Antibody design against the phosphohistidine phosphatase SixA

The target is SixA, an enzyme that removes phosphate from histidine residues. The site is a helical surface and an adjoining loop, and the binder is an antibody Fv. All structures and binding effects here come from computation, not from experiment.

Target sequence: MPVLILARHAKAEAEGPRDFERSLNAKGLTQAVEAGAEIAERWSPDVAIASAARRTVQTGQAVVEAVNRNNGEPETGTGLELRQDESLYNGGVEDWIDAINSIPADSQCAYIVGHQPTVAEVVGHLSSSSGVPDEFRPSSLAVFTLESWDIEPGNYPEPELRVFLGV

Starting design: VH: QVQLQQSGPGLVKPSGTLSLTCAVSGASFRPLDLFSWVRQSPGRGLEWIGGILLSGIANYSPSLKSRVTMSVDQPKNQFSLHLTSVTAADTAVYYCARSSGLRLYWGQGTLVTVSS VL: DIQLTQSPSSLSVSVGDRVTITCRASQAISFFTAWYQQKPGKAPKLLLYAAFILESGVPSRFSGSGSGTDFTLTISSLQPEDFATYYCQHVYLRIFFGGGTKVEIK

This is the structural model for those sequences.
Amino acid sequence: MPVLILARHAKAEAEGPRDFERSLNAKGLTQAVEAGAEIAERWSPDVAIASAARRTVQTGQAVVEAVNRNNGEPETGTGLELRQDESLYNGGVEDWIDAINSIPADSQCAYIVGHQPTVAEVVGHLSSSSGVPDEFRPSSLAVFTLESWDIEPGNYPEPELRVFLGV
Amino acid sequence: QVQLQQSGPGLVKPSGTLSLTCAVSGASFRPLDLFSWVRQSPGRGLEWIGGILLSGIANYSPSLKSRVTMSVDQPKNQFSLHLTSVTAADTAVYYCARSSGLRLYWGQGTLVTVSS
Amino acid sequence: DIQLTQSPSSLSVSVGDRVTITCRASQAISFFTAWYQQKPGKAPKLLLYAAFILESGVPSRFSGSGSGTDFTLTISSLQPEDFATYYCQHVYLRIFFGGGTKVEIK
Repeated sequence: MPVLILARHAKAEAEGPRDFERSLNAKGLTQAVEAGAEIAERWSPDVAIASAARRTVQTGQAVVEAVNRNNGEPETGTGLELRQDESLYNGGVEDWIDAINSIPADSQCAYIVGHQPTVAEVVGHLSSSSGVPDEFRPSSLAVFTLESWDIEPGNYPEPELRVFLGV
Repeated sequence: QVQLQQSGPGLVKPSGTLSLTCAVSGASFRPLDLFSWVRQSPGRGLEWIGGILLSGIANYSPSLKSRVTMSVDQPKNQFSLHLTSVTAADTAVYYCARSSGLRLYWGQGTLVTVSS
Repeated sequence: DIQLTQSPSSLSVSVGDRVTITCRASQAISFFTAWYQQKPGKAPKLLLYAAFILESGVPSRFSGSGSGTDFTLTISSLQPEDFATYYCQHVYLRIFFGGGTKVEIK
């Protein structure tokens, strides 16, 4: 059964010259390492998609490298690669659904990292329960088990939720 | 503090085997830690030799892979390098390194000279 | 495989100059990029890790930035003790090194 991991980027610098270019801070770098290690160990995505903002790409690339390291992929171009999707930066739920619909039918696990509030809205859109946390903190994951990549709103069991302390 | 302490002979005869061990103190091995060996020949840049994970997955430099093996001894917090059939071209300072968390930790370096 | 290309390979500069050294990866890499300073006959000394975090005891004139394929080391005002060779480095399943940048007095 396919696994879908919906993620919020790790903790970023509060300020920067442009929002799009804000980088992860030191805590966020540690959160991304922790998330990458657990994602690689437990789920091992074969698809990785990130919003094109610097902080989401930084988070996603740490995950991709952890997955490839865990799978023993020493050579570039032979393992998981991070796909950047500009529509996820300022997009809504429909843009996330389009990204999910782009996942190959034979994929076993997909990881998509983006921004609040939209990531929590996507979680609520998919879940059969009405309980989506008010707070979907930096580094949070929502993990869904699907029947297929053909998404049916409201049809999925409550996801497993994870957050990383970055300590 | 995390420290990497290297040991092993600094002189190896041609055709012999270069053997080095790296002991890690100040931290336990973590999942996805990468345990590596790097060398630097006189007047040259840094050359990666190989790396190994706790799982036993090992990757070696293509130019050295026929002569190199690595191992990890997790109970002893040690990892080792063996390079066989050495020649004068293998004379270098050898460093062990451990990737953990955000950074790479290095051993002190061992000059290994291949000479009769 | 990942290749790290440093530029320039050498610089002739004066004390007080702003120095920028670039490290370009052949594909997008994470923030596990580090910068080292090496003087003749000495082991490499860590300056920065995780692209921009200063190692303890390293002067604030050193800074790092970058993401994706392009990473930089900047020395805001070069000091006499900063003449050395600088290496970028990335860790994945392998340790990848740039070819080095020699910073010489002019």

Numbering is sequential along each chain, not by an antibody scheme. Binder residues are marked heavy-chain or light-chain, and unmarked residues are the target's. The starting design spans the helical stretches around L29–A37 and Q61–N70 and the loop G72–T76. Each step is compared with the reference, the best design so far.

1. Light-chain F52→V and I53→R, in CDR-L2, are predicted to diminish binding sharply. The old phenylalanine packs against L29, the isoleucine grazes A26 and L29, and the variant has no reliable pose. Less bulk and an added charge may both suit this nonpolar patch poorly.

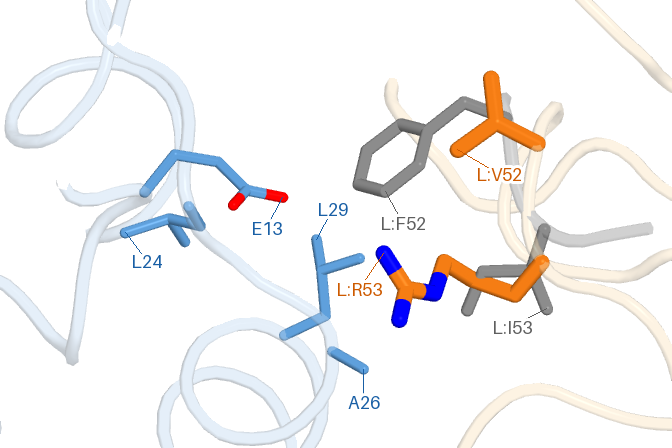
Light-chain F52→V and I53→R near A26 and L29, with old side chains in gray, new ones in orange and target residues in blue. Here and below, any dashes link polar atoms that lie close in one sampled model; the discussion ignores those that don't recur across predictions.

2. Heavy-chain P31→K with light-chain R94→K is predicted to be beneficial. The CDR-H1 proline makes no steady contact, whereas the lysine forms a salt bridge with E41, a plausible source of the gain. Light-chain position 94 only brushes P74 and E75 with either residue. Both changes enter the reference.

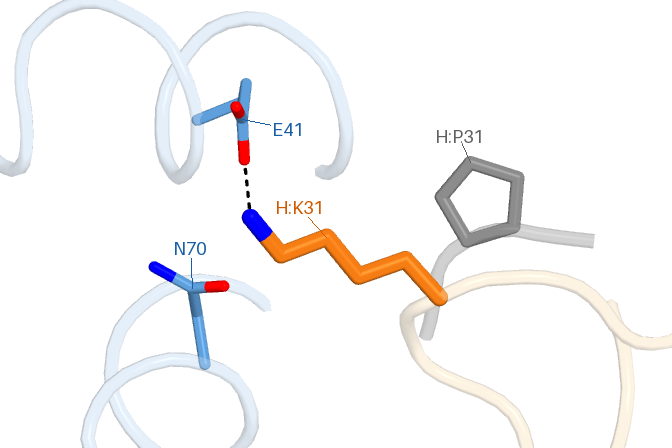
Heavy-chain P31→K with E41 and N70.

3. With heavy-chain L53→I and light-chain F31→I, the design underperforms in silico. The CDR-H2 isoleucine still rests on R69, while the one in CDR-L1 keeps L29 and Q58 but loses A62. Heavy-chain L32 also stops packing on R69, and light-chain F32 trades E65 for A62. The cost may lie in this shifted fit.

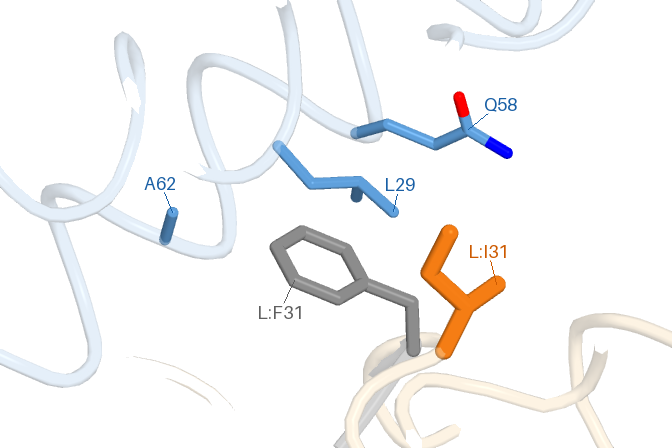
Light-chain F31→I with L29, Q58 and A62.

4. For heavy-chain D33→Q, light-chain S30→D and light-chain I53→P, the predicted effect is strongly negative, and no dependable pose emerges. The serine hydrogen-bonds to E65, which an aspartate could repel. Proline may distort CDR-L2 beside A26 and L29, while the original heavy-chain aspartate has little contact with R69.

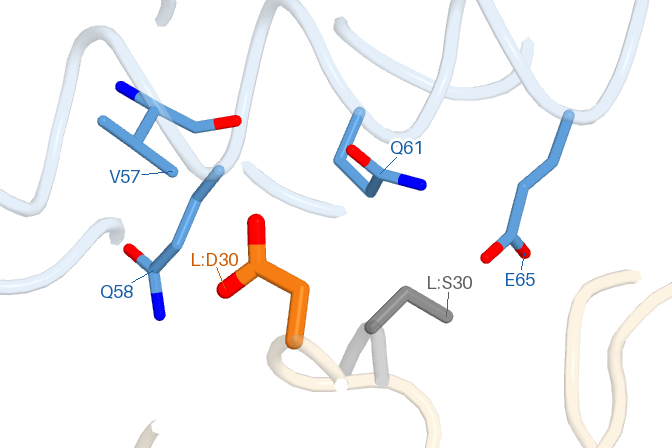
Light-chain S30→D near Q61 and E65, overlaid on the earlier design's pose.

5. Heavy-chain L32→V and S99→V with light-chain T33→L are predicted to be highly deleterious. Heavy-chain position 32 goes from contacting A37, A66, R69 and N70 to N70 alone. Valine at heavy-chain 99, in CDR-H3, lacks the hydroxyl that bonds to R69, and light-chain 33 stays out of steady contact. The E41 salt bridge and a hydrogen bond to E65 also vanish, so the loss looks distributed.

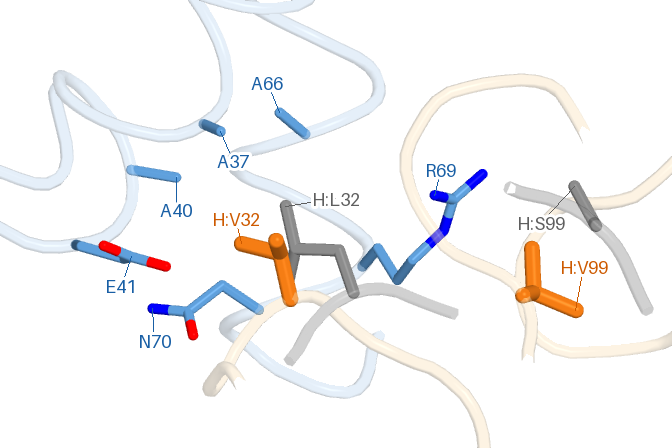
Heavy-chain L32→V and S99→V around A37, A66, R69 and N70.

6. A variant carrying heavy-chain L32→Y, heavy-chain L53→W and light-chain L93→Y is predicted to bind far more weakly. All three leucines lie against R69, and their aromatic replacements yield no credible pose. Crowding around the arginine is one possible cause.

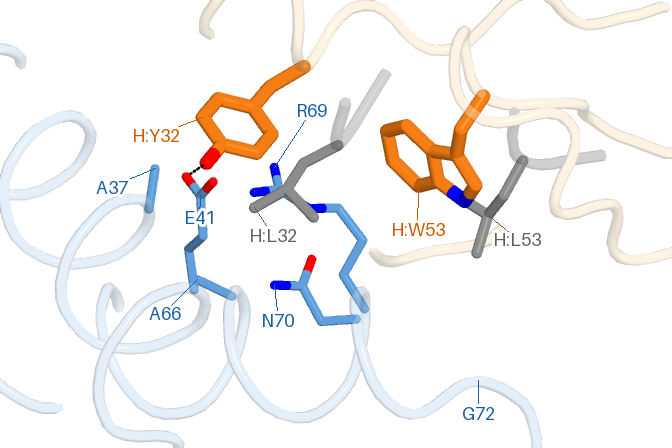
Heavy-chain L32→Y and L53→W near A37, R69, N70 and G72.

7. Heavy-chain L32→Y and L102→E greatly underperform in silico, with the pose unresolved. The CDR-H3 leucine covers L29 and V33, where burying a carboxylate would probably be costly. The tyrosine may also be too large for the space by A37 and A66.

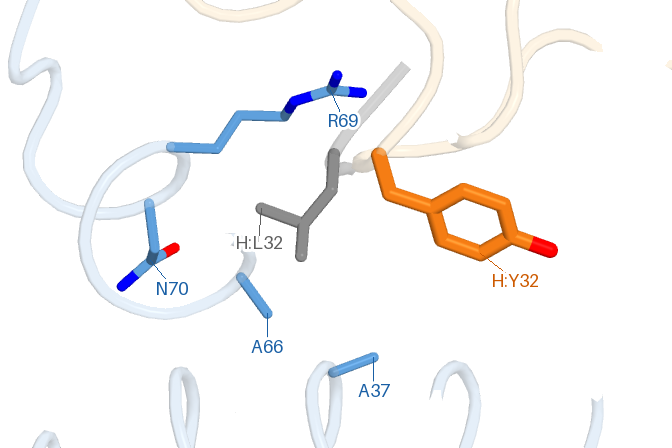
Heavy-chain L32→Y, placed on the earlier design's pose, with A37, A66, R69 and N70.

8. Light-chain A50→T and Y92→I are predicted to diminish binding severely. The alanine merely skims L29, but the CDR-L3 tyrosine packs on E65 and N68 and hydrogen-bonds to N68. Isoleucine has no polar side-chain group to replace that bond, which may help explain why no convincing pose appears.

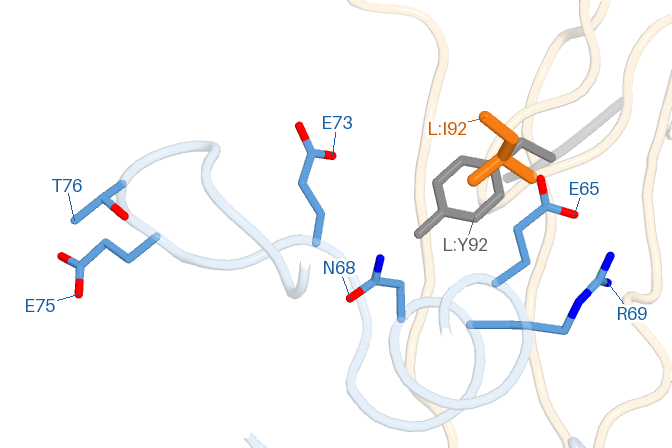
Light-chain Y92→I with E65, N68, R69 and E73.

9. The predicted effect of heavy-chain N59→F with light-chain F32→Y is very negative. The asparagine sits against P74, and the original phenylalanine against V33 and E65. Both changes add bulk, but without a trustworthy pose the contacts cannot say which matters.

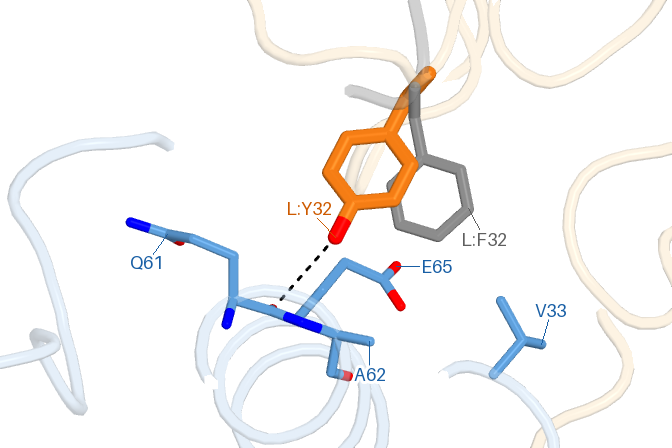
Light-chain F32→Y near V33, A62 and E65.

10. Heavy-chain L32→Y and L34→I with light-chain L93→F are predicted to be strongly deleterious. Heavy-chain L34 hardly reaches R69, while light-chain L93 packs on R69, E73 and P74. As in steps 6 and 7, tyrosine at heavy-chain 32 comes with an uncertain pose, suggesting a size limit, although it is never tested alone.

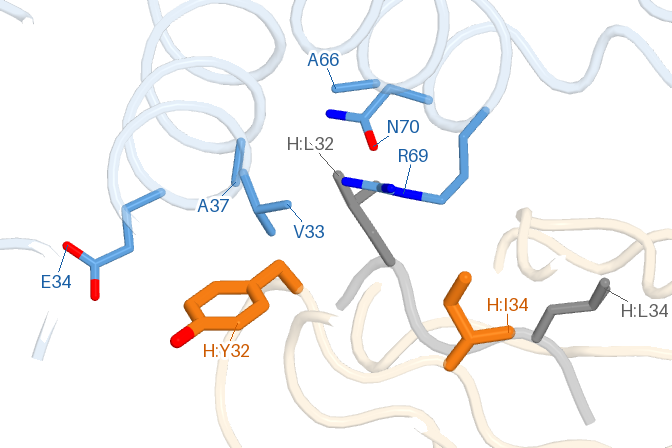
Heavy-chain L32→Y and L34→I near A37, A66, R69 and N70.

11. With heavy-chain L34→I and light-chain Y92→V, the antibody is predicted to bind more weakly. The isoleucine gains packing on R69. The valine retains E65 and a backbone hydrogen bond to R69 but loses N68 altogether. Together with step 8, this suggests that a branched aliphatic residue serves this polar spot poorly.

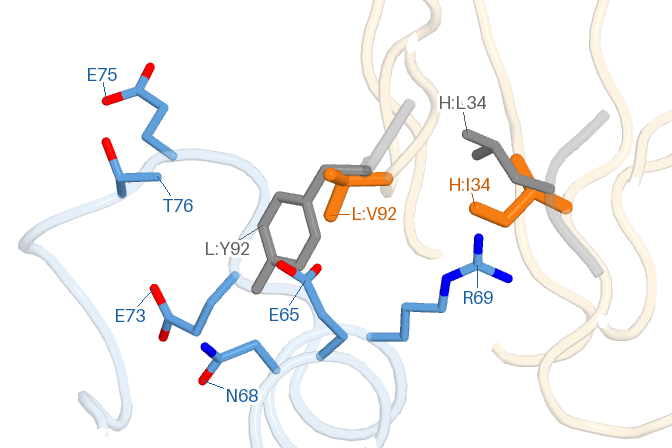
Light-chain Y92→V and heavy-chain L34→I with E65, N68 and R69.

12. Heavy-chain K31→Y with light-chain A50→W is predicted to diminish binding greatly, and the model finds no firm pose. Tyrosine cannot reproduce the lysine's salt bridge with E41, and tryptophan may not fit where alanine just reaches L29.

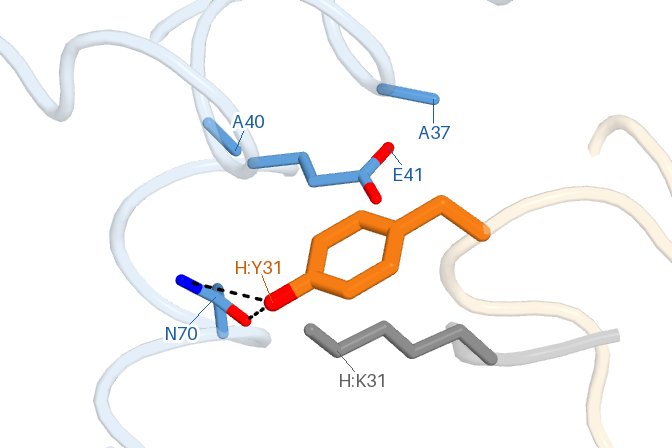
Heavy-chain K31→Y near A37, E41 and N70.

13. Heavy-chain L32→V with light-chain F32→Y outperforms the reference in silico. The valine keeps A37 and N70 but gives up A66 and R69, and the tyrosine only grazes V33, E65 and R69. Elsewhere, heavy-chain L53 gains N70, heavy-chain L102 gains T30 and light-chain F31 gains V33, while the E41 salt bridge and some light-chain packing are lost. These contacts do not clearly explain the gain, but the setbacks in steps 5 and 9 evidently depend on the accompanying changes. Both changes are carried forward.

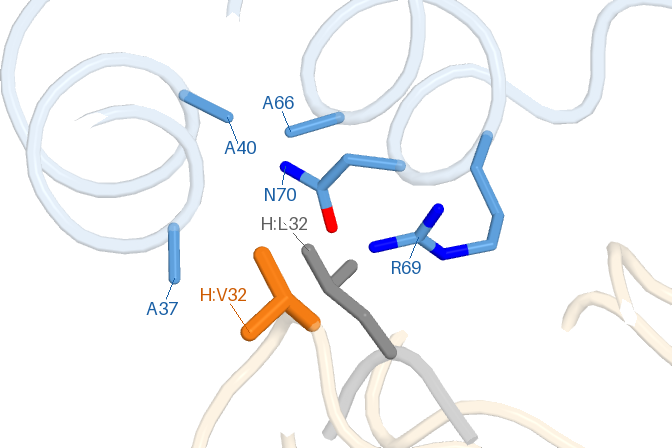
Heavy-chain L32→V with A37, A66, R69 and N70.

14. Light-chain Q27→T, S30→H and H90→R are predicted to be very deleterious. The threonine loses a faint contact with T76, and the new histidine packs on Q61 in place of serine's hydrogen bond to E65. Arginine turns a hydrogen bond with E75 into a salt bridge, but packing on A26, T30 and V33 disappears, which may outweigh it.

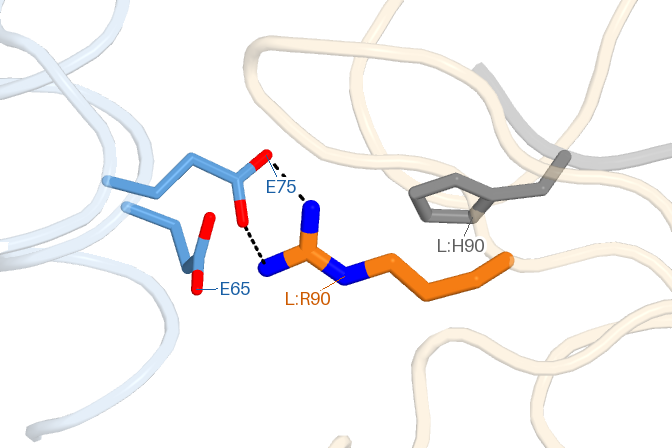
Light-chain H90→R with E65 and E75.

15. Heavy-chain I57→K and N59→F, in CDR-H2, underperform by a wide margin in silico. The lysine keeps the packing on G72 and adds a hydrogen bond to its backbone. The phenylalanine scarcely meets G72, replacing an asparagine that by now has no steady contact, and heavy-chain L53 loses N70. So little lost contact hardly explains the drop, though the phenylalanine, shared with step 9, is suspect.

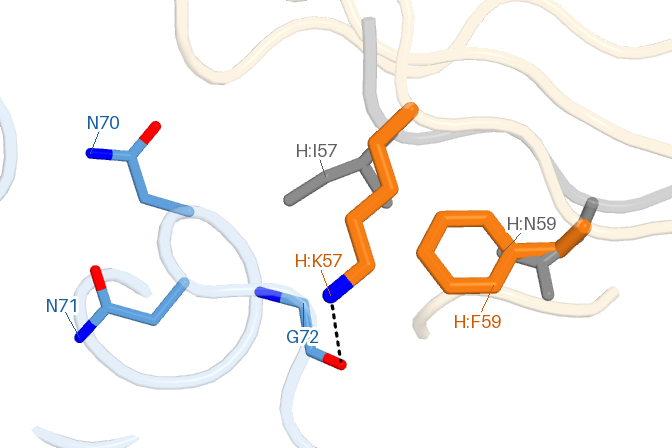
Heavy-chain I57→K and N59→F beside N70, N71 and G72.

16. Heavy-chain R103→K with light-chain F31→I and Y92→H is predicted to boost binding. Heavy-chain 103 has no steady contact either way, and the isoleucine keeps L29 while losing V33 and A62. Histidine preserves tyrosine's packing on R69, P74 and E75 and its bond to the E73 backbone, drops the bond to the R69 backbone, and adds E65 and N68. A compact polar ring may fit this helix–loop junction better. Heavy-chain R30 also gains a salt bridge with E41, so no single change can take the credit. All three are kept.

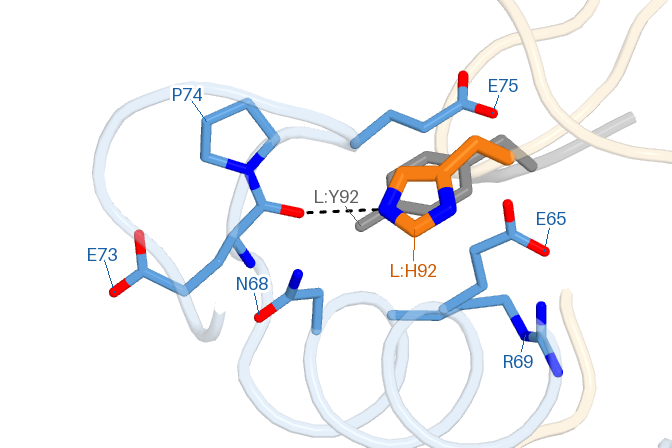
Light-chain Y92→H among E65, N68, R69, E73, P74 and E75.

The step 16 design is the best overall, with a confidently modelled interface and much better predicted binding than the start. It carries heavy-chain P31→K, L32→V and R103→K, and light-chain F31→I, F32→Y, Y92→H and R94→K.

Final design: VH: QVQLQQSGPGLVKPSGTLSLTCAVSGASFRKVDLFSWVRQSPGRGLEWIGGILLSGIANYSPSLKSRVTMSVDQPKNQFSLHLTSVTAADTAVYYCARSSGLKLYWGQGTLVTVSS VL: DIQLTQSPSSLSVSVGDRVTITCRASQAISIYTAWYQQKPGKAPKLLLYAAFILESGVPSRFSGSGSGTDFTLTISSLQPEDFATYYCQHVHLKIFFGGGTKVEIK

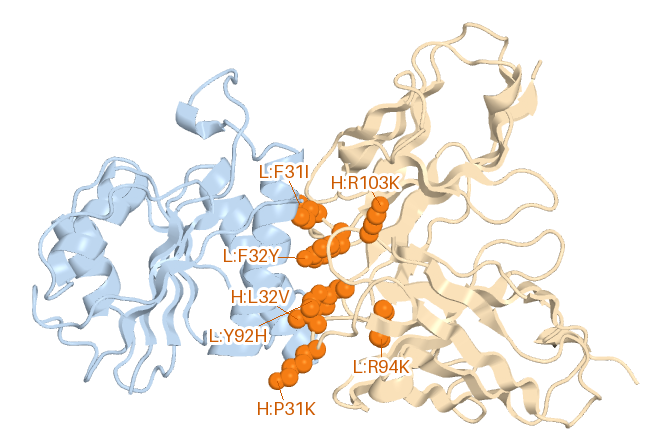
The whole final complex, with the target in pale blue, the binder in pale orange and side chains that differ from the start as orange spheres.

Because every step combines changes, the preferences at each position are inferences. The predictions favor nonpolar cover for the A26, L29, T30 and V33 patch, supplied by heavy-chain L102 and light-chain I31 and I53, with the ring of light-chain Y32 spanning V33 and E65. Around A37, R69, N70 and G72, they favor modest aliphatic side chains: heavy-chain V32, L53 and I57 and light-chain L93. Basic residues at heavy-chain 30 and 31 suit E41. The helix–loop junction favors a polar ring at light-chain 92, with light-chain S30 and H90 hydrogen-bonding to E75.

The predictions argue against charges on the nonpolar patch, aromatics crowded around R69, phenylalanine at heavy-chain 59, aspartate or histidine at light-chain 30, and valine or isoleucine at light-chain 92. They also show that a new salt bridge or hydrogen bond can accompany much weaker modelled binding, so each change is best judged across the whole interface.